The site on this anti-sigma factor antagonist sets acidic and basic side chains beside small residues and greasy leucines, across helices, strands and loops. A binder has to cover the nonpolar parts while supplying partners for the polar groups it takes away from water.

Target sequence: MKIQIKTINGILFLVLEENRLDCRLAIDFKDKVSELVAEGSRLIILDLSAVDFIDSSGIGCLVTSLKLLGPQGRIVIWGLKAPVESMFKLTRMDRVFKLCSSEEQALQAVLN

Starting antibody Fv: VH: EVQLQESGTELVKPGASVKISCKASGYTGTPSVAHWVKQRPEQGLEWIGYIIDYAGYTKYNEKFKVKATLTADQSSSTAYMQLNSLTSEDSAVYFCKRIFFPLPYKEYWGQGTTLTVSS VL: DIELTQSPSSLSASLGGKVTITCKASQDIQELVGWYQHKPGKGPRLLIHYSDVLGPGIPSRFRGSGSGRDYSFSISNLEGGDIATYYCLQSFSPKTFGGGTKLEIK

All structures here are computed, and each change in binding is a model's prediction of interface quality rather than a measurement. Numbering is sequential along each chain. Binder residues are marked VH or VL, and unmarked residues belong to the target. Each trial starts from the best design so far and is compared with it.

Q: What do VH Glu107→Gln, VL Val53→Thr and VL Lys95→Gln do to the starting design?

A: Predicted affinity increases, and all three are carried forward. VL Gln95 trades salt bridges with Glu35 and Glu39 for a hydrogen bond to Glu39, while new bridges join VH Lys97 to Glu39 and VH Lys59 to Asp31. VH Gln107 only grazes Glu39, and VL Thr53 makes no lasting contact. Removing the VH acid may make the approach to Glu39 easier.

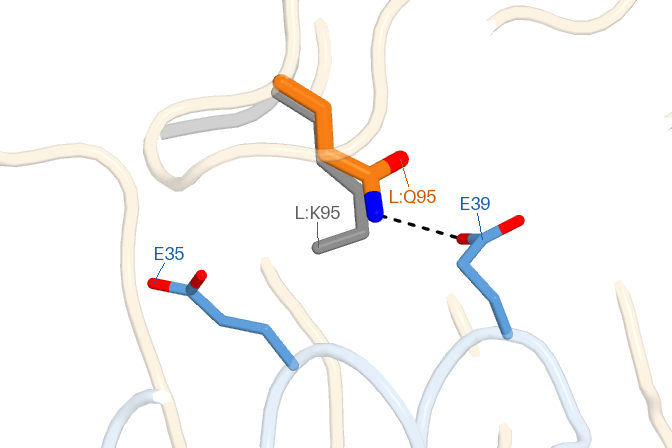
VL Lys95→Gln beside target Glu35 and Glu39, with the old side chain gray, the new one orange and target residues blue. Only one of the repeated predictions is pictured each time, with dashes for its possible hydrogen bonds; the description keeps to bonds found in a majority of the models.

Q: What follows from VH Phe101→Pro with VH Tyr105→Phe?

A: Predicted affinity decreases. VH Pro101 still lies against Arg42 but leaves Gly40. VH Phe105 lacks the hydroxyl that bonded to the Gly10 backbone and loses steady contact altogether. The VH Lys97 bridge to Glu39 also goes, so several losses could contribute.

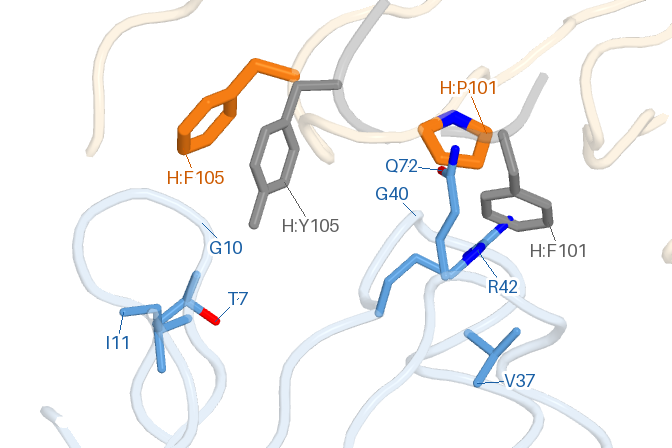
VH Phe101→Pro and VH Tyr105→Phe near target Gly10, Gly40 and Arg42.

Q: How does the design respond to VH Tyr57→Thr and VL Tyr50→Thr?

A: Predicted affinity decreases sharply. VH Tyr57 covers Lys30, Ser34 and Leu68 and hydrogen-bonds to Asp31 and Ser34; VL Tyr50 rests on Thr7 and bonds to Ser41. Neither threonine keeps a steady contact, probably because it is too short.

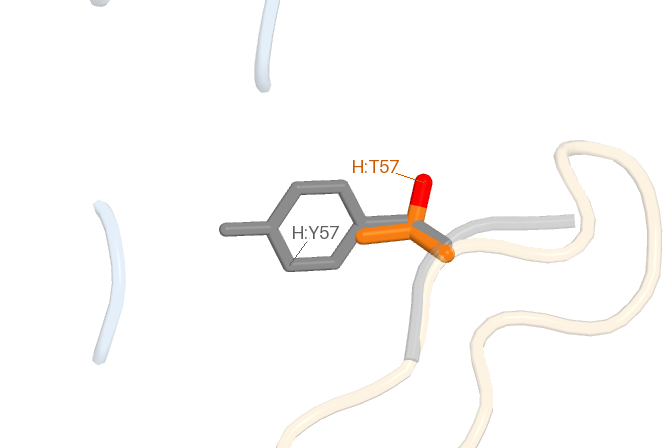
VH Tyr57→Thr, with the old binder laid onto the new pose and no target residue near enough to draw.

Q: What about VH Val33→Pro, VH Tyr105→Leu and VL Leu32→Ile?

A: Predicted affinity is about the same, so the set is not kept. VH Pro33 still meets Ala38, and VL Ile32 holds Ile5 while releasing Leu36. VH Leu105 gives up Gly10, but VL Ser91 gains a hydrogen bond to Glu39. The Gly10 contact seems dispensable in this combination.

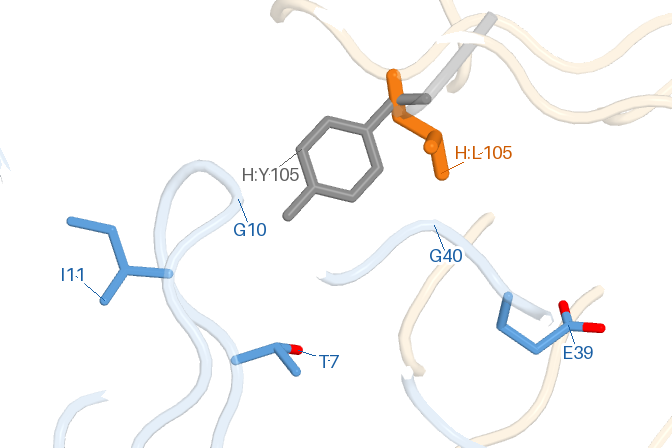
VH Tyr105→Leu near target Gly10, Glu39 and Gly40.

Q: Where do VH Tyr50→His, VL Tyr50→Gln and VL Ser93→Arg lead?

A: To a decrease in predicted affinity. VH His50 keeps Ala38 but no longer bonds to Ser34 or Glu35, while VL Gln50 bonds to Thr7 instead of Ser41. VL Arg93 leaves Glu35 and sits close to Lys32, where like charges presumably repel. The VH Lys97 salt bridge is lost too.

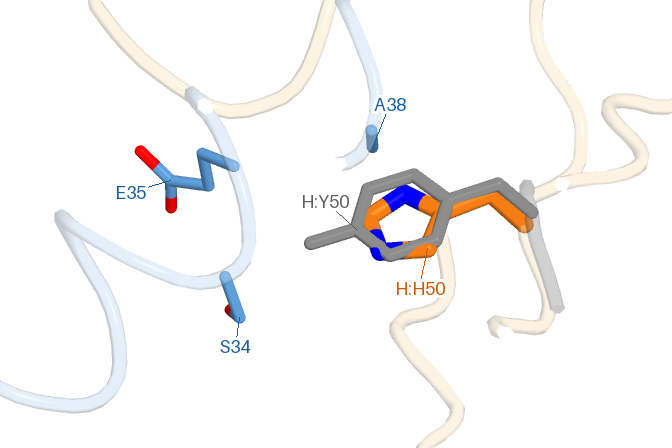
VH Tyr50→His beside target Ser34, Glu35 and Ala38.

Q: What happens with VH Tyr54→Arg and VH Tyr105→Phe?

A: There is a large decrease in predicted affinity, and the binder cannot be placed reliably, so its new contacts are unknown. VH Tyr54 lies across Leu68, Leu69 and Gly70, a largely nonpolar patch that plausibly suits a ring better than a charge. The accompanying replacement may also contribute.

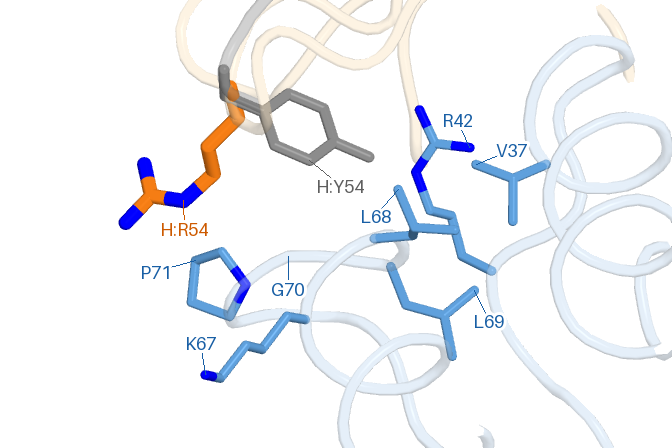
VH Tyr54→Arg near target Leu68, Leu69 and Gly70.

Q: Do VH Tyr57→Trp and VL Ser91→Asn alter the picture?

A: Predicted affinity barely moves, and neither is kept. VH Trp57 stays against Ser34 and Leu68 but drops Lys30 and the tyrosine's hydrogen bonds, suggesting those bonds add little. VL Asn91 sits against Glu39 as the serine does.

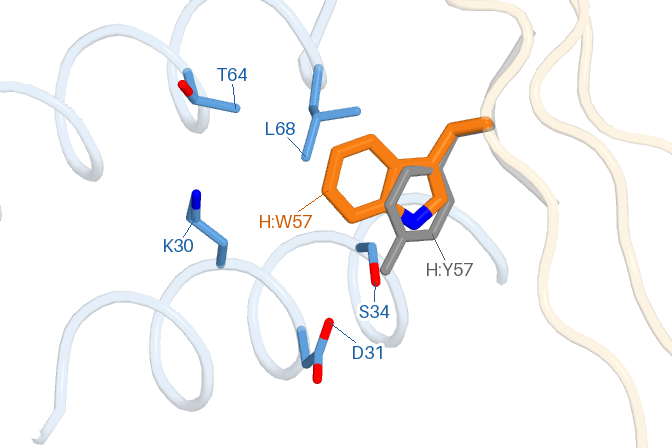
VH Tyr57→Trp near target Asp31, Ser34 and Leu68.

Q: What comes of VH Gly29→Phe, VH Tyr54→Trp and VH Phe101→Gln?

A: Predicted affinity increases, making this the best design so far. The larger ring of VH Trp54 retains the leucine patch, reaches Val37 and Arg42, and adds a hydrogen bond to the Lys67 backbone. VH Gln101 exchanges the old packing for contact with Gly70 and Pro71, a backbone bond to Arg42 and a bond to the Leu69 backbone. VH Phe29 makes no steady contact. Broader coverage and paired backbone groups probably help, though no replacement is tested alone.

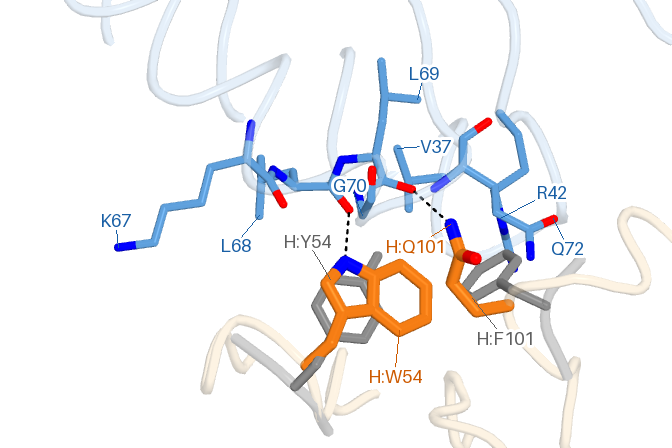
VH Tyr54→Trp and VH Phe101→Gln around target Val37, Arg42, Leu68 and Leu69.

Q: How do VH Ala55→Tyr, VH Lys59→Asn and VH Gln101→Asn fare?

A: Predicted affinity decreases steeply. VH Tyr55 touches only Leu68, as the alanine does, and VH Asn59 loses the Asp31 salt bridge. VH Asn101, one carbon shorter than glutamine, loses the bonds to Arg42 and Leu69 and merely brushes Gln72. Reach may matter as much as the amide.

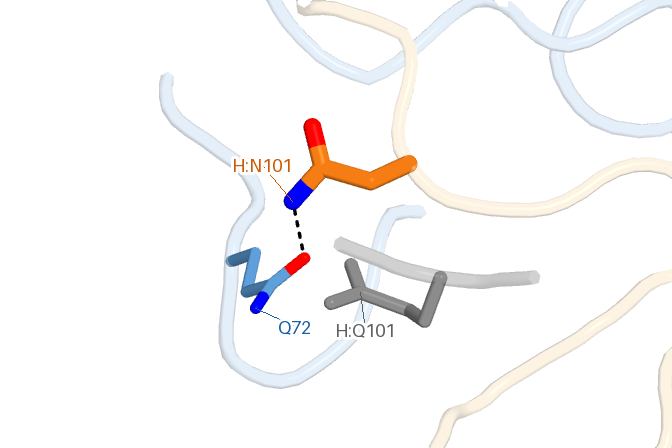
VH Gln101→Asn near target Gln72, with the old binder laid onto the new pose.

Q: What is the effect of VH Val33→Ile, VH His35→Phe and VH Gln107→Leu?

A: A large decrease in predicted affinity, with no dependable model of the complex. VH Val33 and VH His35 both fit against Ala38, and the histidine bonds to its backbone. Phenylalanine cannot make that bond, and the added bulk may crowd the spot.

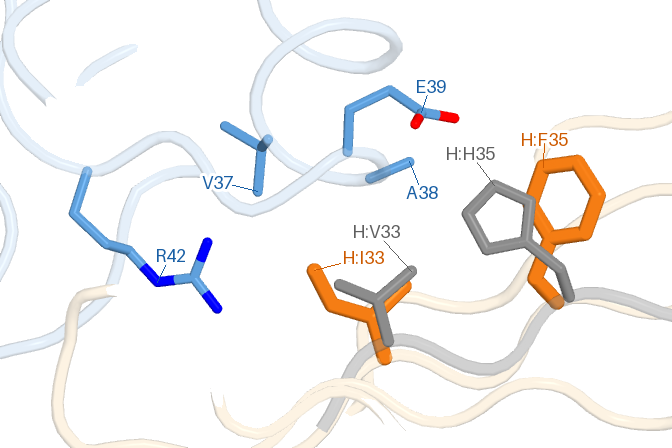
VH Val33→Ile and VH His35→Phe near target Ala38 and Glu39.

Q: And VH Ala55→Phe, VH Lys97→Asn and VL Tyr50→Arg?

A: Predicted affinity decreases greatly. VH Asn97 loses the salt bridge to Glu39, although VL Arg50 forms one and bonds to Thr7 and Ser41. VH Phe55 adds contact with Lys67, while VH Ile99 and VH Tyr105 leave Gly40. A bridge from another direction does not rescue this set.

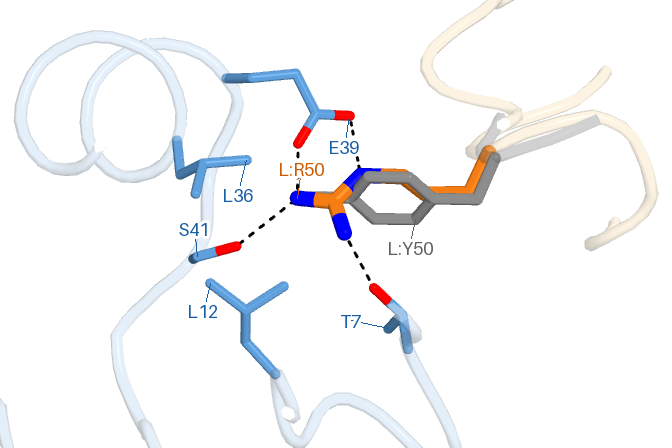
VL Tyr50→Arg near target Thr7, Glu39 and Ser41.

Q: What results from VH Ile99→Arg, VH Phe100→Ile and VH Tyr105→Leu?

A: Again, predicted affinity decreases sharply. VH Arg99 leaves Gly40 and bonds to the Glu39 backbone without forming a salt bridge. VH Ile100 loses the backbone bond to Arg42, and VH Leu105 loses Gly10, Gly40 and Ser41. Neighbouring contacts go too, suggesting that this loop, CDR-H3, has shifted.

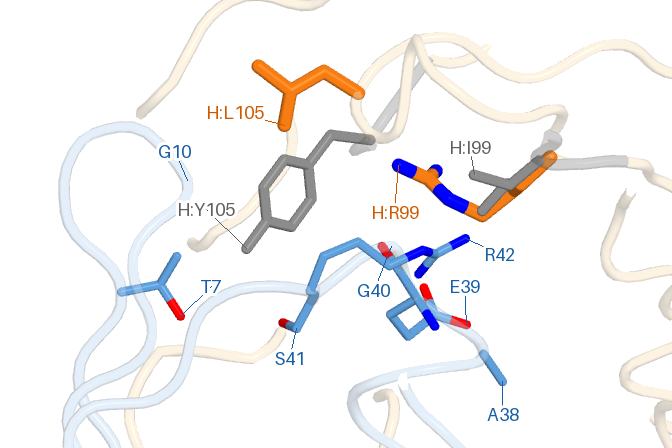
VH Tyr105→Leu and VH Ile99→Arg near target Gly10, Glu39 and Gly40.

Q: What do VL Val33→Leu and VL Pro94→Ser bring?

A: An increase in predicted affinity, so both are carried forward. VL Ser94 makes a backbone hydrogen bond to Glu35 where the proline, which has no backbone NH, made no steady contact. VH Lys59 gains a salt bridge to Glu35 as well. Better pairing of this acid is a likely explanation, though VL Leu33 may contribute indirectly.

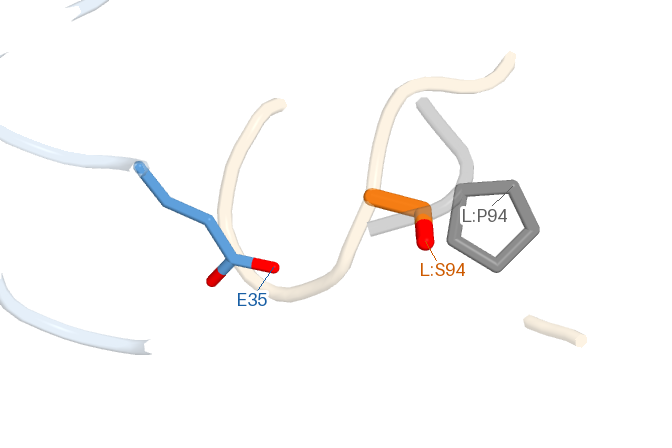
VL Pro94→Ser beside target Glu35.

Q: How do VH Phe100→Tyr, VL Phe92→Asn and VL Gln95→His compare?

A: Predicted affinity decreases. VL His95 bonds to both Glu35 and Glu39, and VL Asn92 adds a bond to Lys32 but leaves Ile5. VH Tyr100 loses the backbone bond to Arg42, and the links from VL Ser94 to Glu35 and VH Lys59 to Asp31 disappear. The new bonds apparently fail to repay these losses.

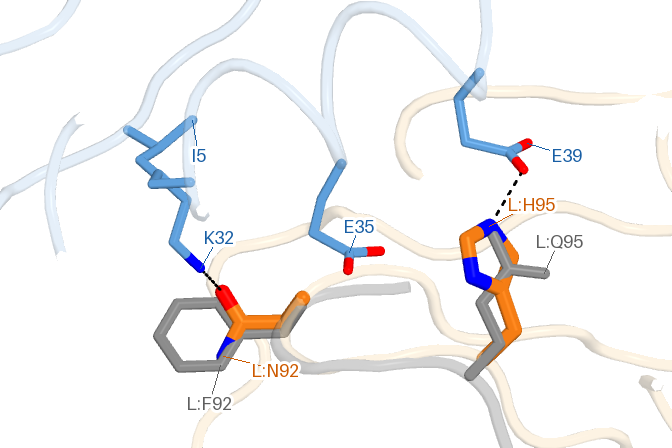
VL Phe92→Asn and VL Gln95→His near target Ile5, Lys32, Glu35 and Glu39.

Q: What happens with VH Pro102→Val, VH Pro104→Ile and VL Leu32→Phe?

A: This set decreases predicted affinity. VH Val102 settles against Gln72 and VL Phe32 reaches Leu36, but VH Ile104 leaves Gly40, VL Phe92 leaves Ile5 and the VH Lys97 bridge breaks. Removing two prolines might also loosen CDR-H3.

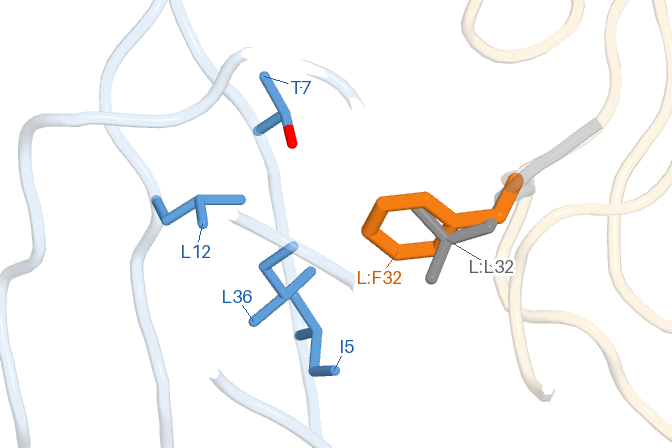
VL Leu32→Phe near target Ile5 and Leu36.

Q: What follows from VH Tyr57→Asp, VH Lys97→Arg and VH Pro104→Ala?

A: Predicted affinity holds about level, and the set is not kept. VH Asp57 trades ring packing for a salt bridge to Lys30 and a bond to Ser34, still touching Leu68. VH Arg97 preserves the Glu39 bridge. These may offset the fading contact of VH Ala104 with Gly40 and Arg42 and the lost bridge to Asp31.

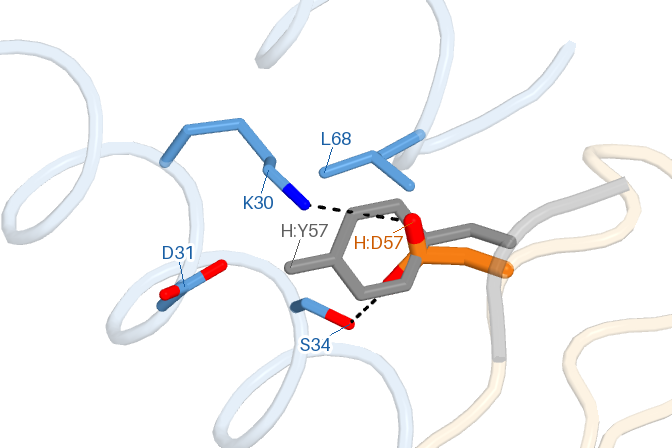
VH Tyr57→Asp near target Lys30, Ser34 and Leu68.

Q: What do VH Tyr50→Phe and VL Ser94→Thr do?

A: They leave predicted affinity essentially unchanged and are not kept. VH Phe50 loses the hydrogen bonds but still covers Ser34, Glu35 and Ala38, so the ring seems to matter more than the hydroxyl. VL Thr94 retains the backbone bond to Glu35.

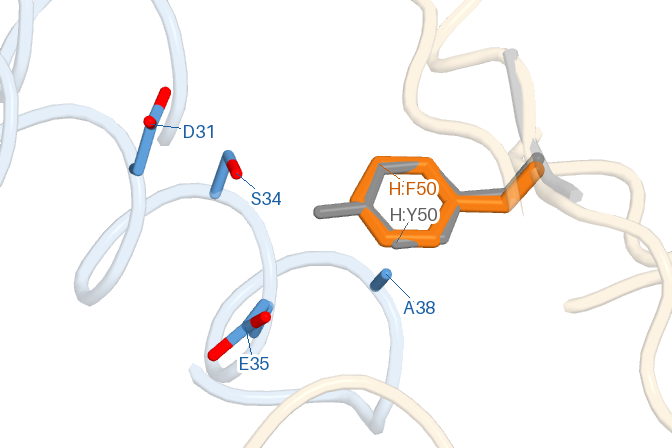
VH Tyr50→Phe beside target Ser34, Glu35 and Ala38.

Q: Where do VH Tyr57→Asp, VH Ile99→Asn and VL Gln95→Leu leave the design?

A: Predicted affinity decreases. VH Asp57 repeats the contacts tolerated earlier, which points toward the other replacements. VL Leu95 cannot hydrogen-bond to Glu39, and VH Asn99 swaps packing on that acid for bonds to Ala38 and Arg42. VH Gln101 also loses its bond to Arg42.

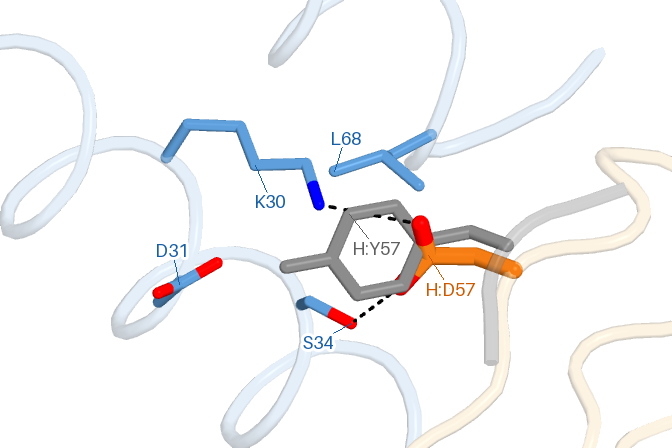
VH Tyr57→Asp among target Lys30, Asp31, Ser34 and Leu68.

The overall best design is the one formed by adding VL Val33→Leu and VL Pro94→Ser. It also carries VH Phe29, VH Trp54, VH Gln101, VH Gln107, VL Thr53 and VL Gln95. Its interface is confidently modelled, and its predicted affinity is far above the starting design's.

Final sequence: VH: EVQLQESGTELVKPGASVKISCKASGYTFTPSVAHWVKQRPEQGLEWIGYIIDWAGYTKYNEKFKVKATLTADQSSSTAYMQLNSLTSEDSAVYFCKRIFQPLPYKQYWGQGTTLTVSS VL: DIELTQSPSSLSASLGGKVTITCKASQDIQELLGWYQHKPGKGPRLLIHYSDTLGPGIPSRFRGSGSGRDYSFSISNLEGGDIATYYCLQSFSSQTFGGGTKLEIK

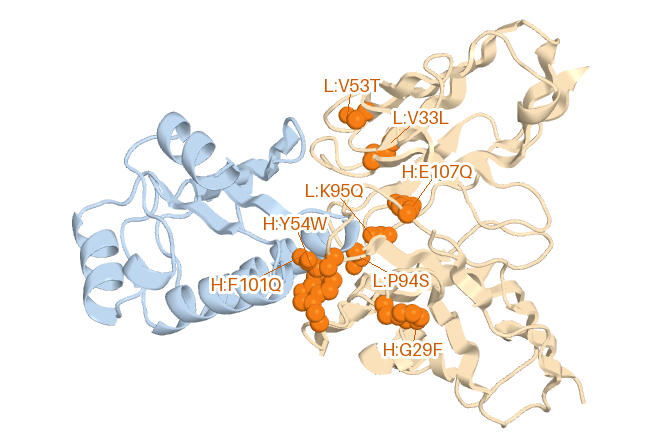
The whole final complex, target pale blue and binder pale orange, with side chains that differ from the start as orange spheres.

Although replacements come in groups, the predictions favor a recognisable pattern. The acids want partners: VH Lys59 for Asp31 and Glu35, serine or threonine at VL 94 offering its backbone to Glu35, and lysine or arginine at VH 97 with VL Gln95 for Glu39. The patch from Val37 to Leu68 and Leu69 suits a broad ring, VH Trp54. Ala38 suits a compact residue at VH 33, VH His35 and tyrosine or phenylalanine at VH 50. VH Phe100 and VH Gln101 supply backbone bonds to Arg42, while VL Leu32 and VL Phe92 cover Ile5. VH 57 accepts a large ring or an aspartate paired with Lys30.

The predictions disfavor sets that put arginine on the leucine patch or beside Lys32, add bulk around Ala38, cut contacting tyrosines down to threonine, or strip Glu39 and Arg42 of their established partners.